The binder covers a surface of strands and loops where histidines and acidic side chains lie beside nonpolar ones. That surface belongs to the target, a DUF4160 domain-containing protein from Alphaproteobacteria, and the 72-residue minibinder meets it with two helices and an N-terminal loop.

Target sequence: MPTIVKIGNIAIQIYADDHNPPHFHVVTPDHEAAVLLDSLELMVGSMDRKSLKAALEWARDNKEQLINEWNRLNP

Starting binder: MREQTLEEKLSFFQGEFRAFQRRLRMFKRQIKVAGGALRRAKLRRRRIYQDRLKQIPMLIAETKREIREQNQ

Predicted structure:
Amino acid sequence: MPTIVKIGNIAIQIYADDHNPPHFHVVTPDHEAAVLLDSLELMVGSMDRKSLKAALEWARDNKEQLINEWNRLNP
Amino acid sequence: MREQTLEEKLSFFQGEFRAFQRRLRMFKRQIKVAGGALRRAKLRRRRIYQDRLKQIPMLIAETKREIREQNQ
Repeated sequence: MPTIVKIGNIAIQIYADDHNPPHFHVVTPDHEAAVLLDSLELMVGSMDRKSLKAALEWARDNKEQLINEWNRLNP
Repeated sequence: MREQTLEEKLSFFQGEFRAFQRRLRMFKRQIKVAGGALRRAKLRRRRIYQDRLKQIPMLIAETKREIREQNQ
């Protein structure tokens, strides 16, 4: 699995050979949500408020890393 | 930060539907050979993907309606 980071039980994942626009997945044991990389908008799925907040804060602070990983996995 | 147009949202949902279908097929195969805690985790994720495959067609339909309304 292309896990970029784990924050406790939260995994932020980027899949290879995926469709545009750039997006990542926030994954916990019971939930998964697809989030747009550029806007940080939750597009599909669900996530509890606490986990989503933590994931989005990390993503905002590390957006360049996420962009680089998307481009590496989806050239 | 740029927001998506309705057409871009529609394209995204259609892509996600195809991606979840592919990943569900992969999980079904992985479950056949997994055991213990790994198997339980994959079964949980498969169930999440099955639920998303029910949800995404509704999102697609809603977005198509919004596009029609925007064009009026």

Every structure and every effect on binding described here comes from computation, not experiment. Each step is compared with the template, the best design so far, and all swaps are in the binder.

## Step 1: Arg2

Problem: What does lysine in place of Arg2 do?

Solution: Predicted binding is about the same, so the template stays. In the N-terminal loop, arginine only grazes target Asp38, and lysine finds no lasting partner. There seems to be little to lose.

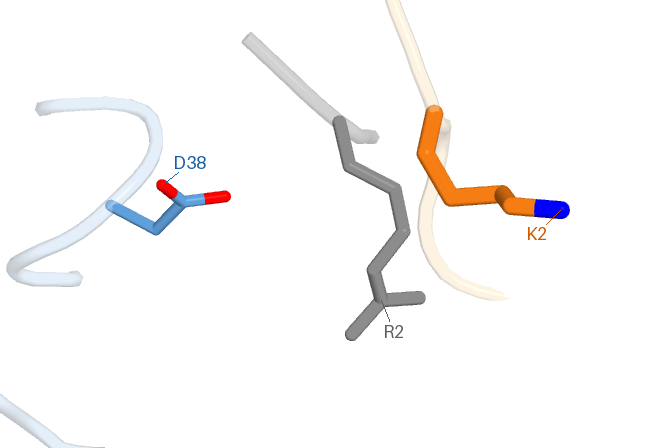
Lysine (orange) in place of Arg2 (gray), with target Asp38 (blue). The close-ups each come from a single predicted structure, whose polar contacts are dashed; some don't hold up in repeat predictions, and the text doesn't count them.

## Step 2: Phe13 and Arg45

Problem: How does the binder fare with tryptophan in place of Phe13 and tyrosine in place of Arg45?

Solution: The pair is predicted to impair binding severely and is dropped. In the template, Phe13 of helix 1 rests against target Met43 and Val44, while Arg45 of helix 2 forms a salt bridge with target Glu32. Added bulk or lost charge could be responsible, but the variant cannot be placed reliably.

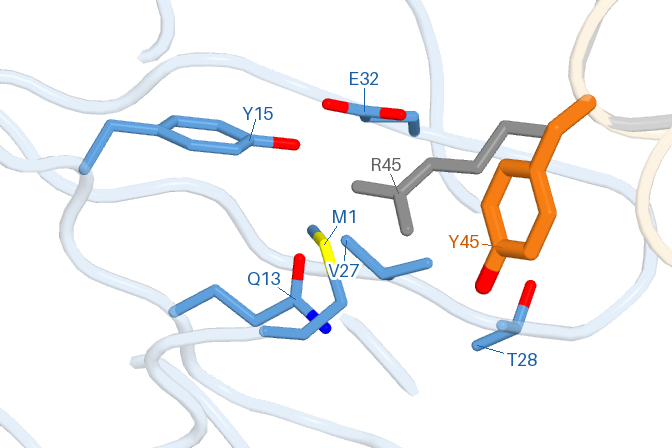
Tyrosine in place of Arg45, overlaid on the template's pose, with target Tyr15, Val27 and Glu32.

## Step 3: Phe12 and Gln55

Problem: What follows from tyrosine in place of Phe12 and isoleucine in place of Gln55?

Solution: Predicted binding is greatly impaired, and neither swap is kept. Phe12, on helix 1, nestles among target His19, Pro21, His23, Leu36 and Met43, whereas Gln55, on helix 2, just brushes target Val44 and Gly45. Burying a hydroxyl may be costly, though no trustworthy pose is available to show it.

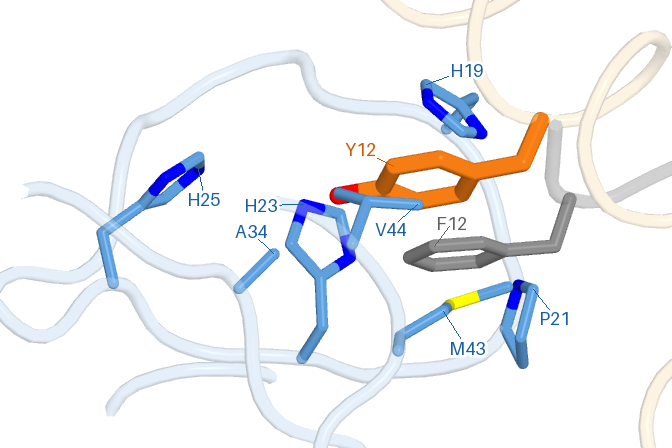
Tyrosine in place of Phe12, with target His19, Pro21, His23 and Met43.

## Step 4: Arg45

Problem: What is the effect of aspartate in place of Arg45?

Solution: It is predicted to impair binding, so arginine stays. The salt bridge to target Glu32 disappears, as does binder Tyr49's hydrogen bond to that residue. Aspartate hardly reaches target Met1, and its negative charge probably suits this acidic area poorly.

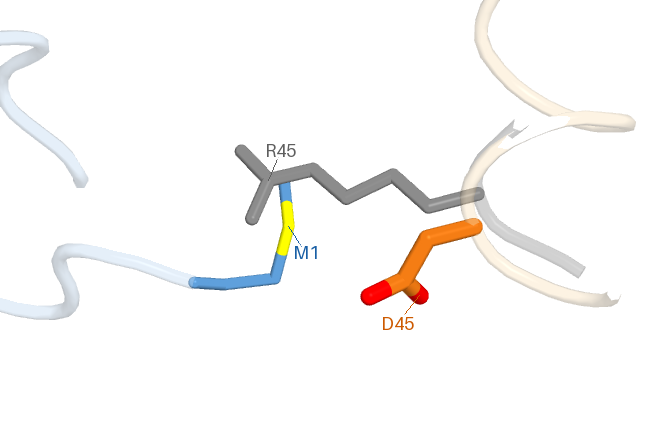
Aspartate in place of Arg45, with the template overlaid on the new pose, near target Met1.

## Step 5: Arg45

Problem: How does proline in place of Arg45 compare with the template?

Solution: This swap also impairs predicted binding and is set aside. The same two bonds to target Glu32 vanish. Proline may strain the helix, but the loss shared with aspartate suggests that engaging Glu32 matters.

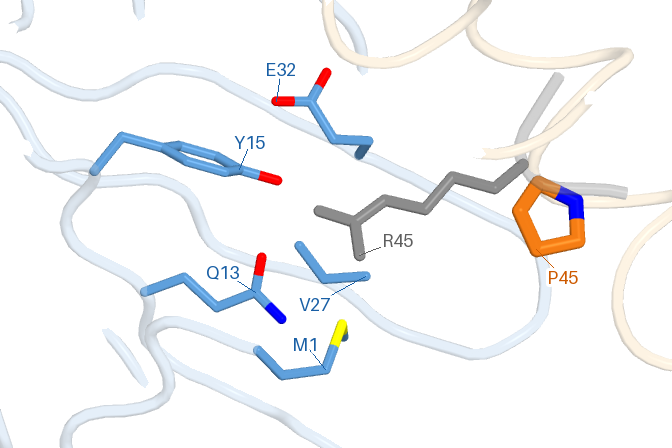
Proline in place of Arg45, with target Tyr15, Val27 and Glu32.

## Step 6: Met1

Problem: What happens with serine in place of Met1?

Solution: Binding is predicted to improve, and Ser1 enters the template. Methionine only skims target Ser39, while serine lies against target Asp38 and hydrogen-bonds to it. A small polar residue plausibly suits this polar loop. Binder Phe20 also meets target His25, though it does so without benefit in step 1.

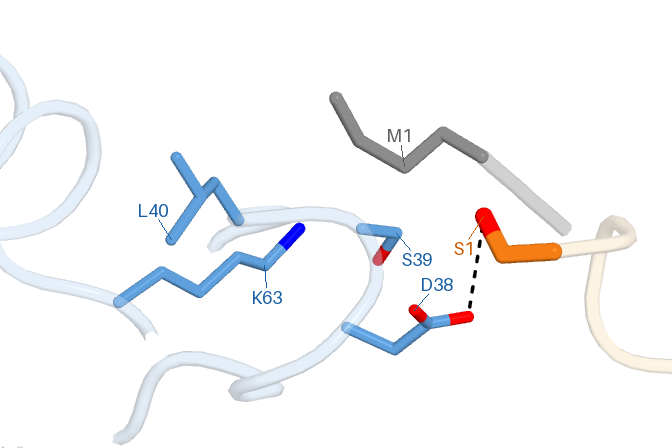
Serine in place of Met1, with target Asp38 and Ser39.

## Step 7: Arg52

Problem: What does methionine in place of Arg52 do?

Solution: It is predicted to improve binding greatly and joins the template. Arginine, on helix 2, touches target Gly45 and hydrogen-bonds to the backbone of target Glu32. Methionine gives up that bond but fits against Glu32, Val44 and Gly45 of the target. A flexible, uncharged chain is probably easier to bury here.

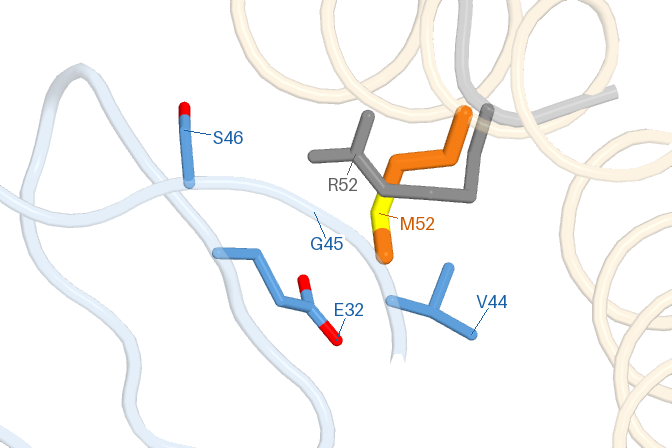
Methionine in place of Arg52, with target Glu32, Val44 and Gly45.

## Step 8: Gln4 and Gly15

Problem: What comes of leucine in place of Gln4 and alanine in place of Gly15?

Solution: Together they improve predicted binding, and both are carried forward. Leu4 keeps glutamine's contact with target Leu36 and adds target Pro21, both nonpolar partners. Ala15 leans on target His19, which glycine scarcely reaches, and may also steady helix 1. Either swap could supply the gain.

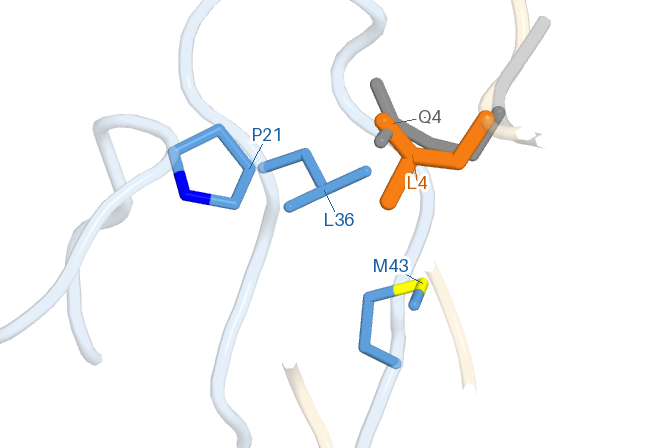
Leucine in place of Gln4, with target Pro21, Leu36 and Met43.

## Step 9: Arg22

Problem: How does tyrosine in place of Arg22 fare?

Solution: Computed binding holds level, and the template stands. Arginine, on helix 1, makes only glancing contact with target Asp17, and tyrosine has no steady partner, suggesting a peripheral position.

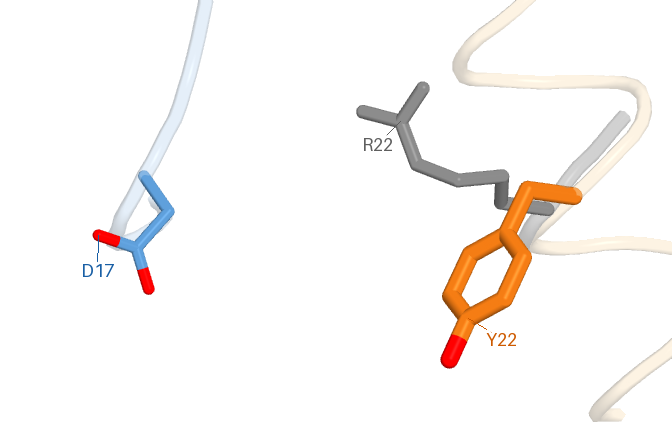
Tyrosine in place of Arg22, with target Asp17.

## Step 10: Ser1 and Ala15

Problem: What happens with methionine in place of Ser1 and glycine in place of Ala15?

Solution: These reversions are predicted to impair binding and are discarded. Either residue at position 1 touches target Asp38 and Ser39 here, but glycine largely loses target His19. The missing methyl group is a plausible cause, though this step does not isolate it.

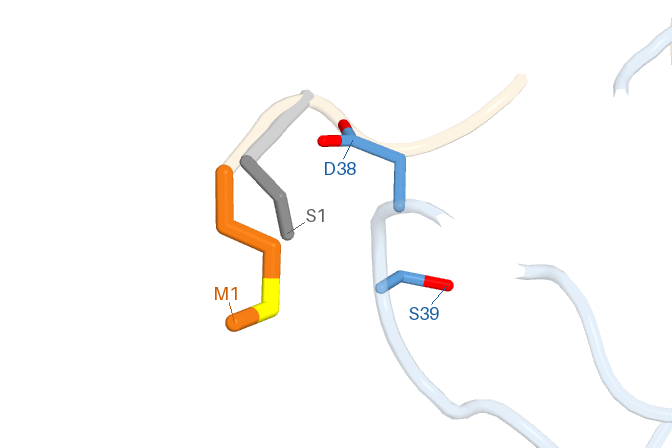
Methionine in place of Ser1, with target Asp38 and Ser39.

## Step 11: Phe12 and Arg45

Problem: What results from alanine in place of Phe12 and glycine in place of Arg45?

Solution: A large impairment of binding is predicted, so the template stays. Of the target residues around the phenyl ring, alanine retains only Pro21. Glycine loses the salt bridge to target Glu32, and binder Lys9 parts from target Glu41 and Met43. Lost packing and lost charge pairing probably both contribute.

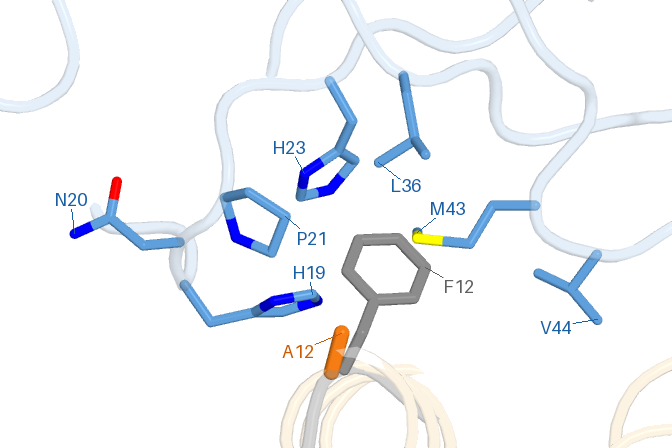
Alanine in place of Phe12, with target Pro21, His23, Leu36 and Met43.

## Step 12: Phe12 and Met52

Problem: What about isoleucine in place of Phe12 and lysine in place of Met52?

Solution: The pair sharply impairs predicted binding and is dropped. No dependable pose emerges, so explanations are tentative. Branched isoleucine may fill the ring's pocket poorly, and lysine puts a charge where methionine lies against target Val44.

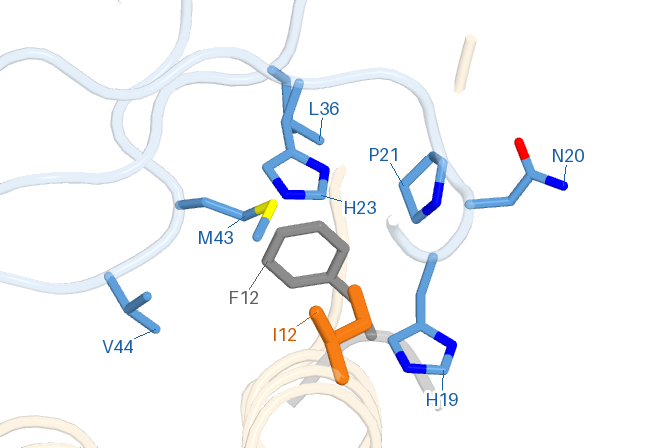
Isoleucine in place of Phe12, with target Pro21, His23, Leu36 and Met43.

## Step 13: Phe12 and Gln55

Problem: How do histidine in place of Phe12 and aspartate in place of Gln55 perform?

Solution: They are predicted to impair binding heavily, and neither is adopted. The smaller, more polar ring keeps target Pro21, His23 and Met43 but loses His19 and Leu36. Aspartate lacks the hydrogen bond that Gln55 now makes to the backbone of target Gly45. Either loss may matter.

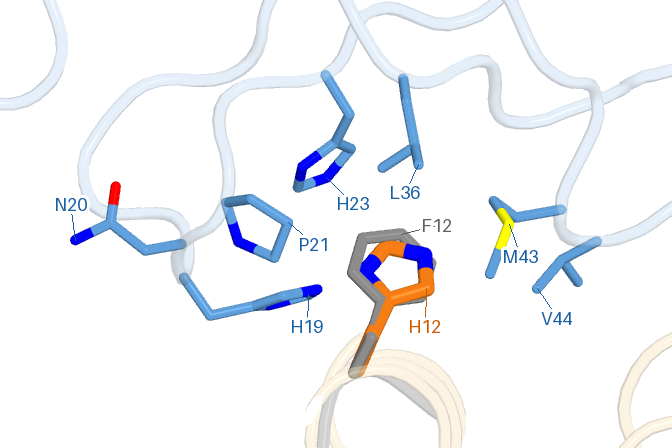
Histidine in place of Phe12, with target His19, Pro21, His23, Leu36 and Met43.

## Step 14: Gln55

Problem: What does glutamate in place of Gln55 do?

Solution: Little changes in predicted binding, and glutamine remains. Glutamate has the same reach and preserves the hydrogen bond to target Gly45, so a negative charge appears tolerable here.

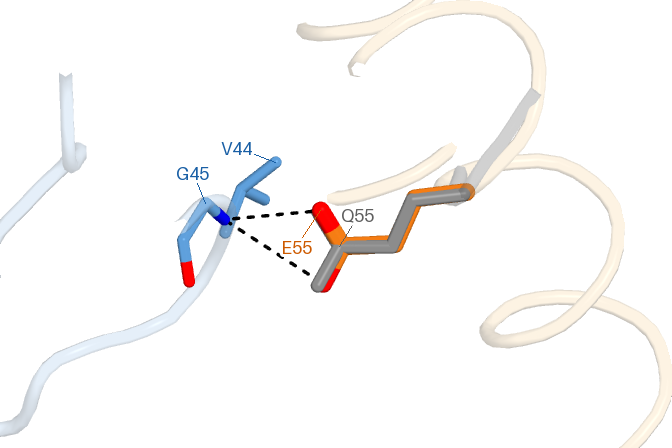
Glutamate in place of Gln55, with target Val44 and Gly45.

## Step 15: Arg18

Problem: What is the effect of proline in place of Arg18?

Solution: Modelled binding is essentially unchanged, and the swap is not kept. Neither residue holds on to the target. Binder Glu16 loses a backbone hydrogen bond to target His19, while binder Arg45 gains contacts with target Gln13, Tyr15 and Val27. These shifts may offset each other, despite proline's tendency to disturb helices.

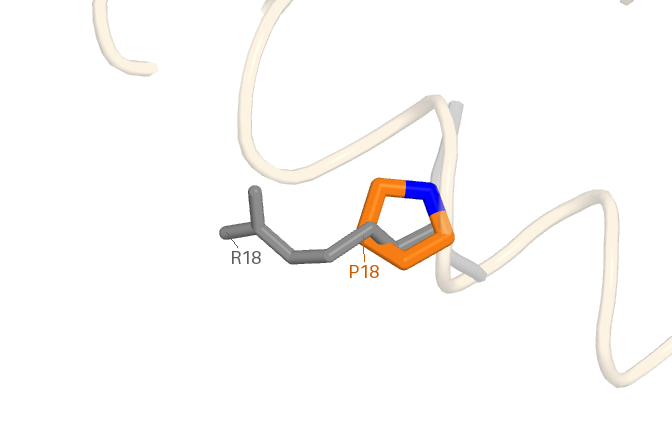
Proline in place of Arg18, with no target residue near enough to draw.

## Step 16: Arg23

Problem: How does lysine in place of Arg23 fare?

Solution: The prediction is for similar binding, so the template stands. Both residues reach from helix 1 to target Tyr15. Lysine hydrogen-bonds to it and trades a salt bridge with target Asp18 for one with target Glu32, apparently an even exchange.

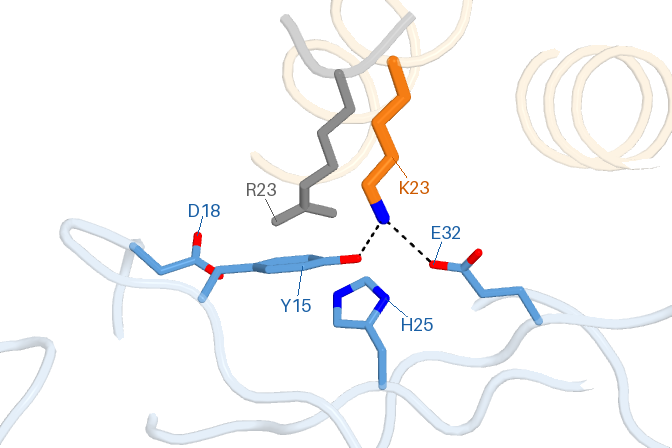
Lysine in place of Arg23, with target Tyr15, Asp18 and Glu32.

## Step 17: Phe20 and Phe27

Problem: What follows from threonine in place of Phe20 and valine in place of Phe27?

Solution: Binding is predicted to improve, and both helix 1 swaps enter the template. Thr20 gives up the ring's contacts with target His25 and Glu32, and position 27 has no steady partner before or after. Binder Glu16 gains target Val44 but loses some contacts with target His19 and His23. These changes do not explain the gain.

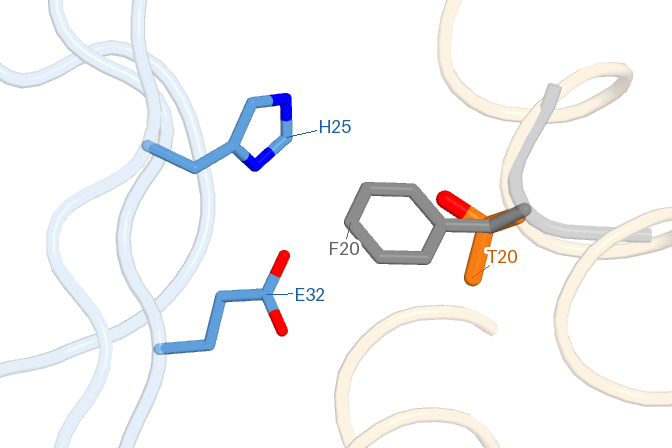
Threonine in place of Phe20, with target His25 and Glu32.

## Step 18: Glu16 and Ala19

Problem: What comes of aspartate in place of Glu16 and threonine in place of Ala19?

Solution: Predicted binding stays much the same, and neither is retained. Both new residues rest against target His19, which Ala19 only grazes. Like glutamate, Asp16 hydrogen-bonds to that histidine and sits near negatively charged target Asp18, so any repulsion probably persists.

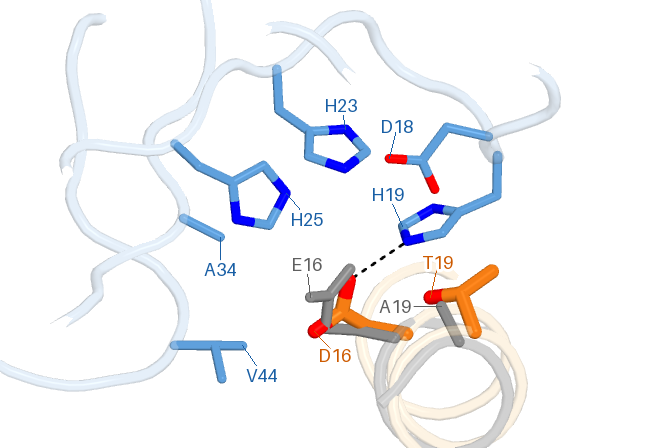
Aspartate in place of Glu16 and threonine in place of Ala19, with target Asp18 and His19.

## What this target wants

The best design overall is the template from step 17, predicted to bind far better than the start. It carries Ser1, Leu4, Ala15, Thr20, Val27 and Met52.

Final binder: SRELTLEEKLSFFQAEFRATQRRLRMVKRQIKVAGGALRRAKLRRRRIYQDMLKQIPMLIAETKREIREQNQ

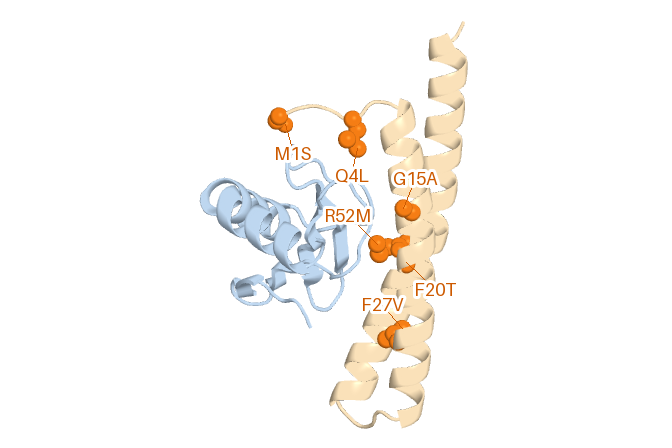
The final complex, with the target pale blue, the binder pale orange and side chains that differ from the start as orange spheres.

The predictions favor a nonpolar center, with binder Phe12 among target His19, Pro21, His23, Leu36 and Met43, supported by binder Leu4, Phe13, Ala15 and Ile56. Every variant lacking Phe12 fares far worse, although each carries a second swap. At binder position 52 they strongly favor methionine over arginine, even though its contacts do not persist in the final model.

Around that center they favor polar partners: small Ser1 beside target Asp38, positive Arg45 opposite target Glu32, and glutamine or glutamate at position 55 to reach the backbone of target Gly45. Smaller residues at binder positions 20 and 27 are favored as a pair, while positions 2, 18, 22 and 23 tolerate the swaps tried. The predictions argue against replacing Phe12, removing the positive charge at position 45, or restoring one at position 52.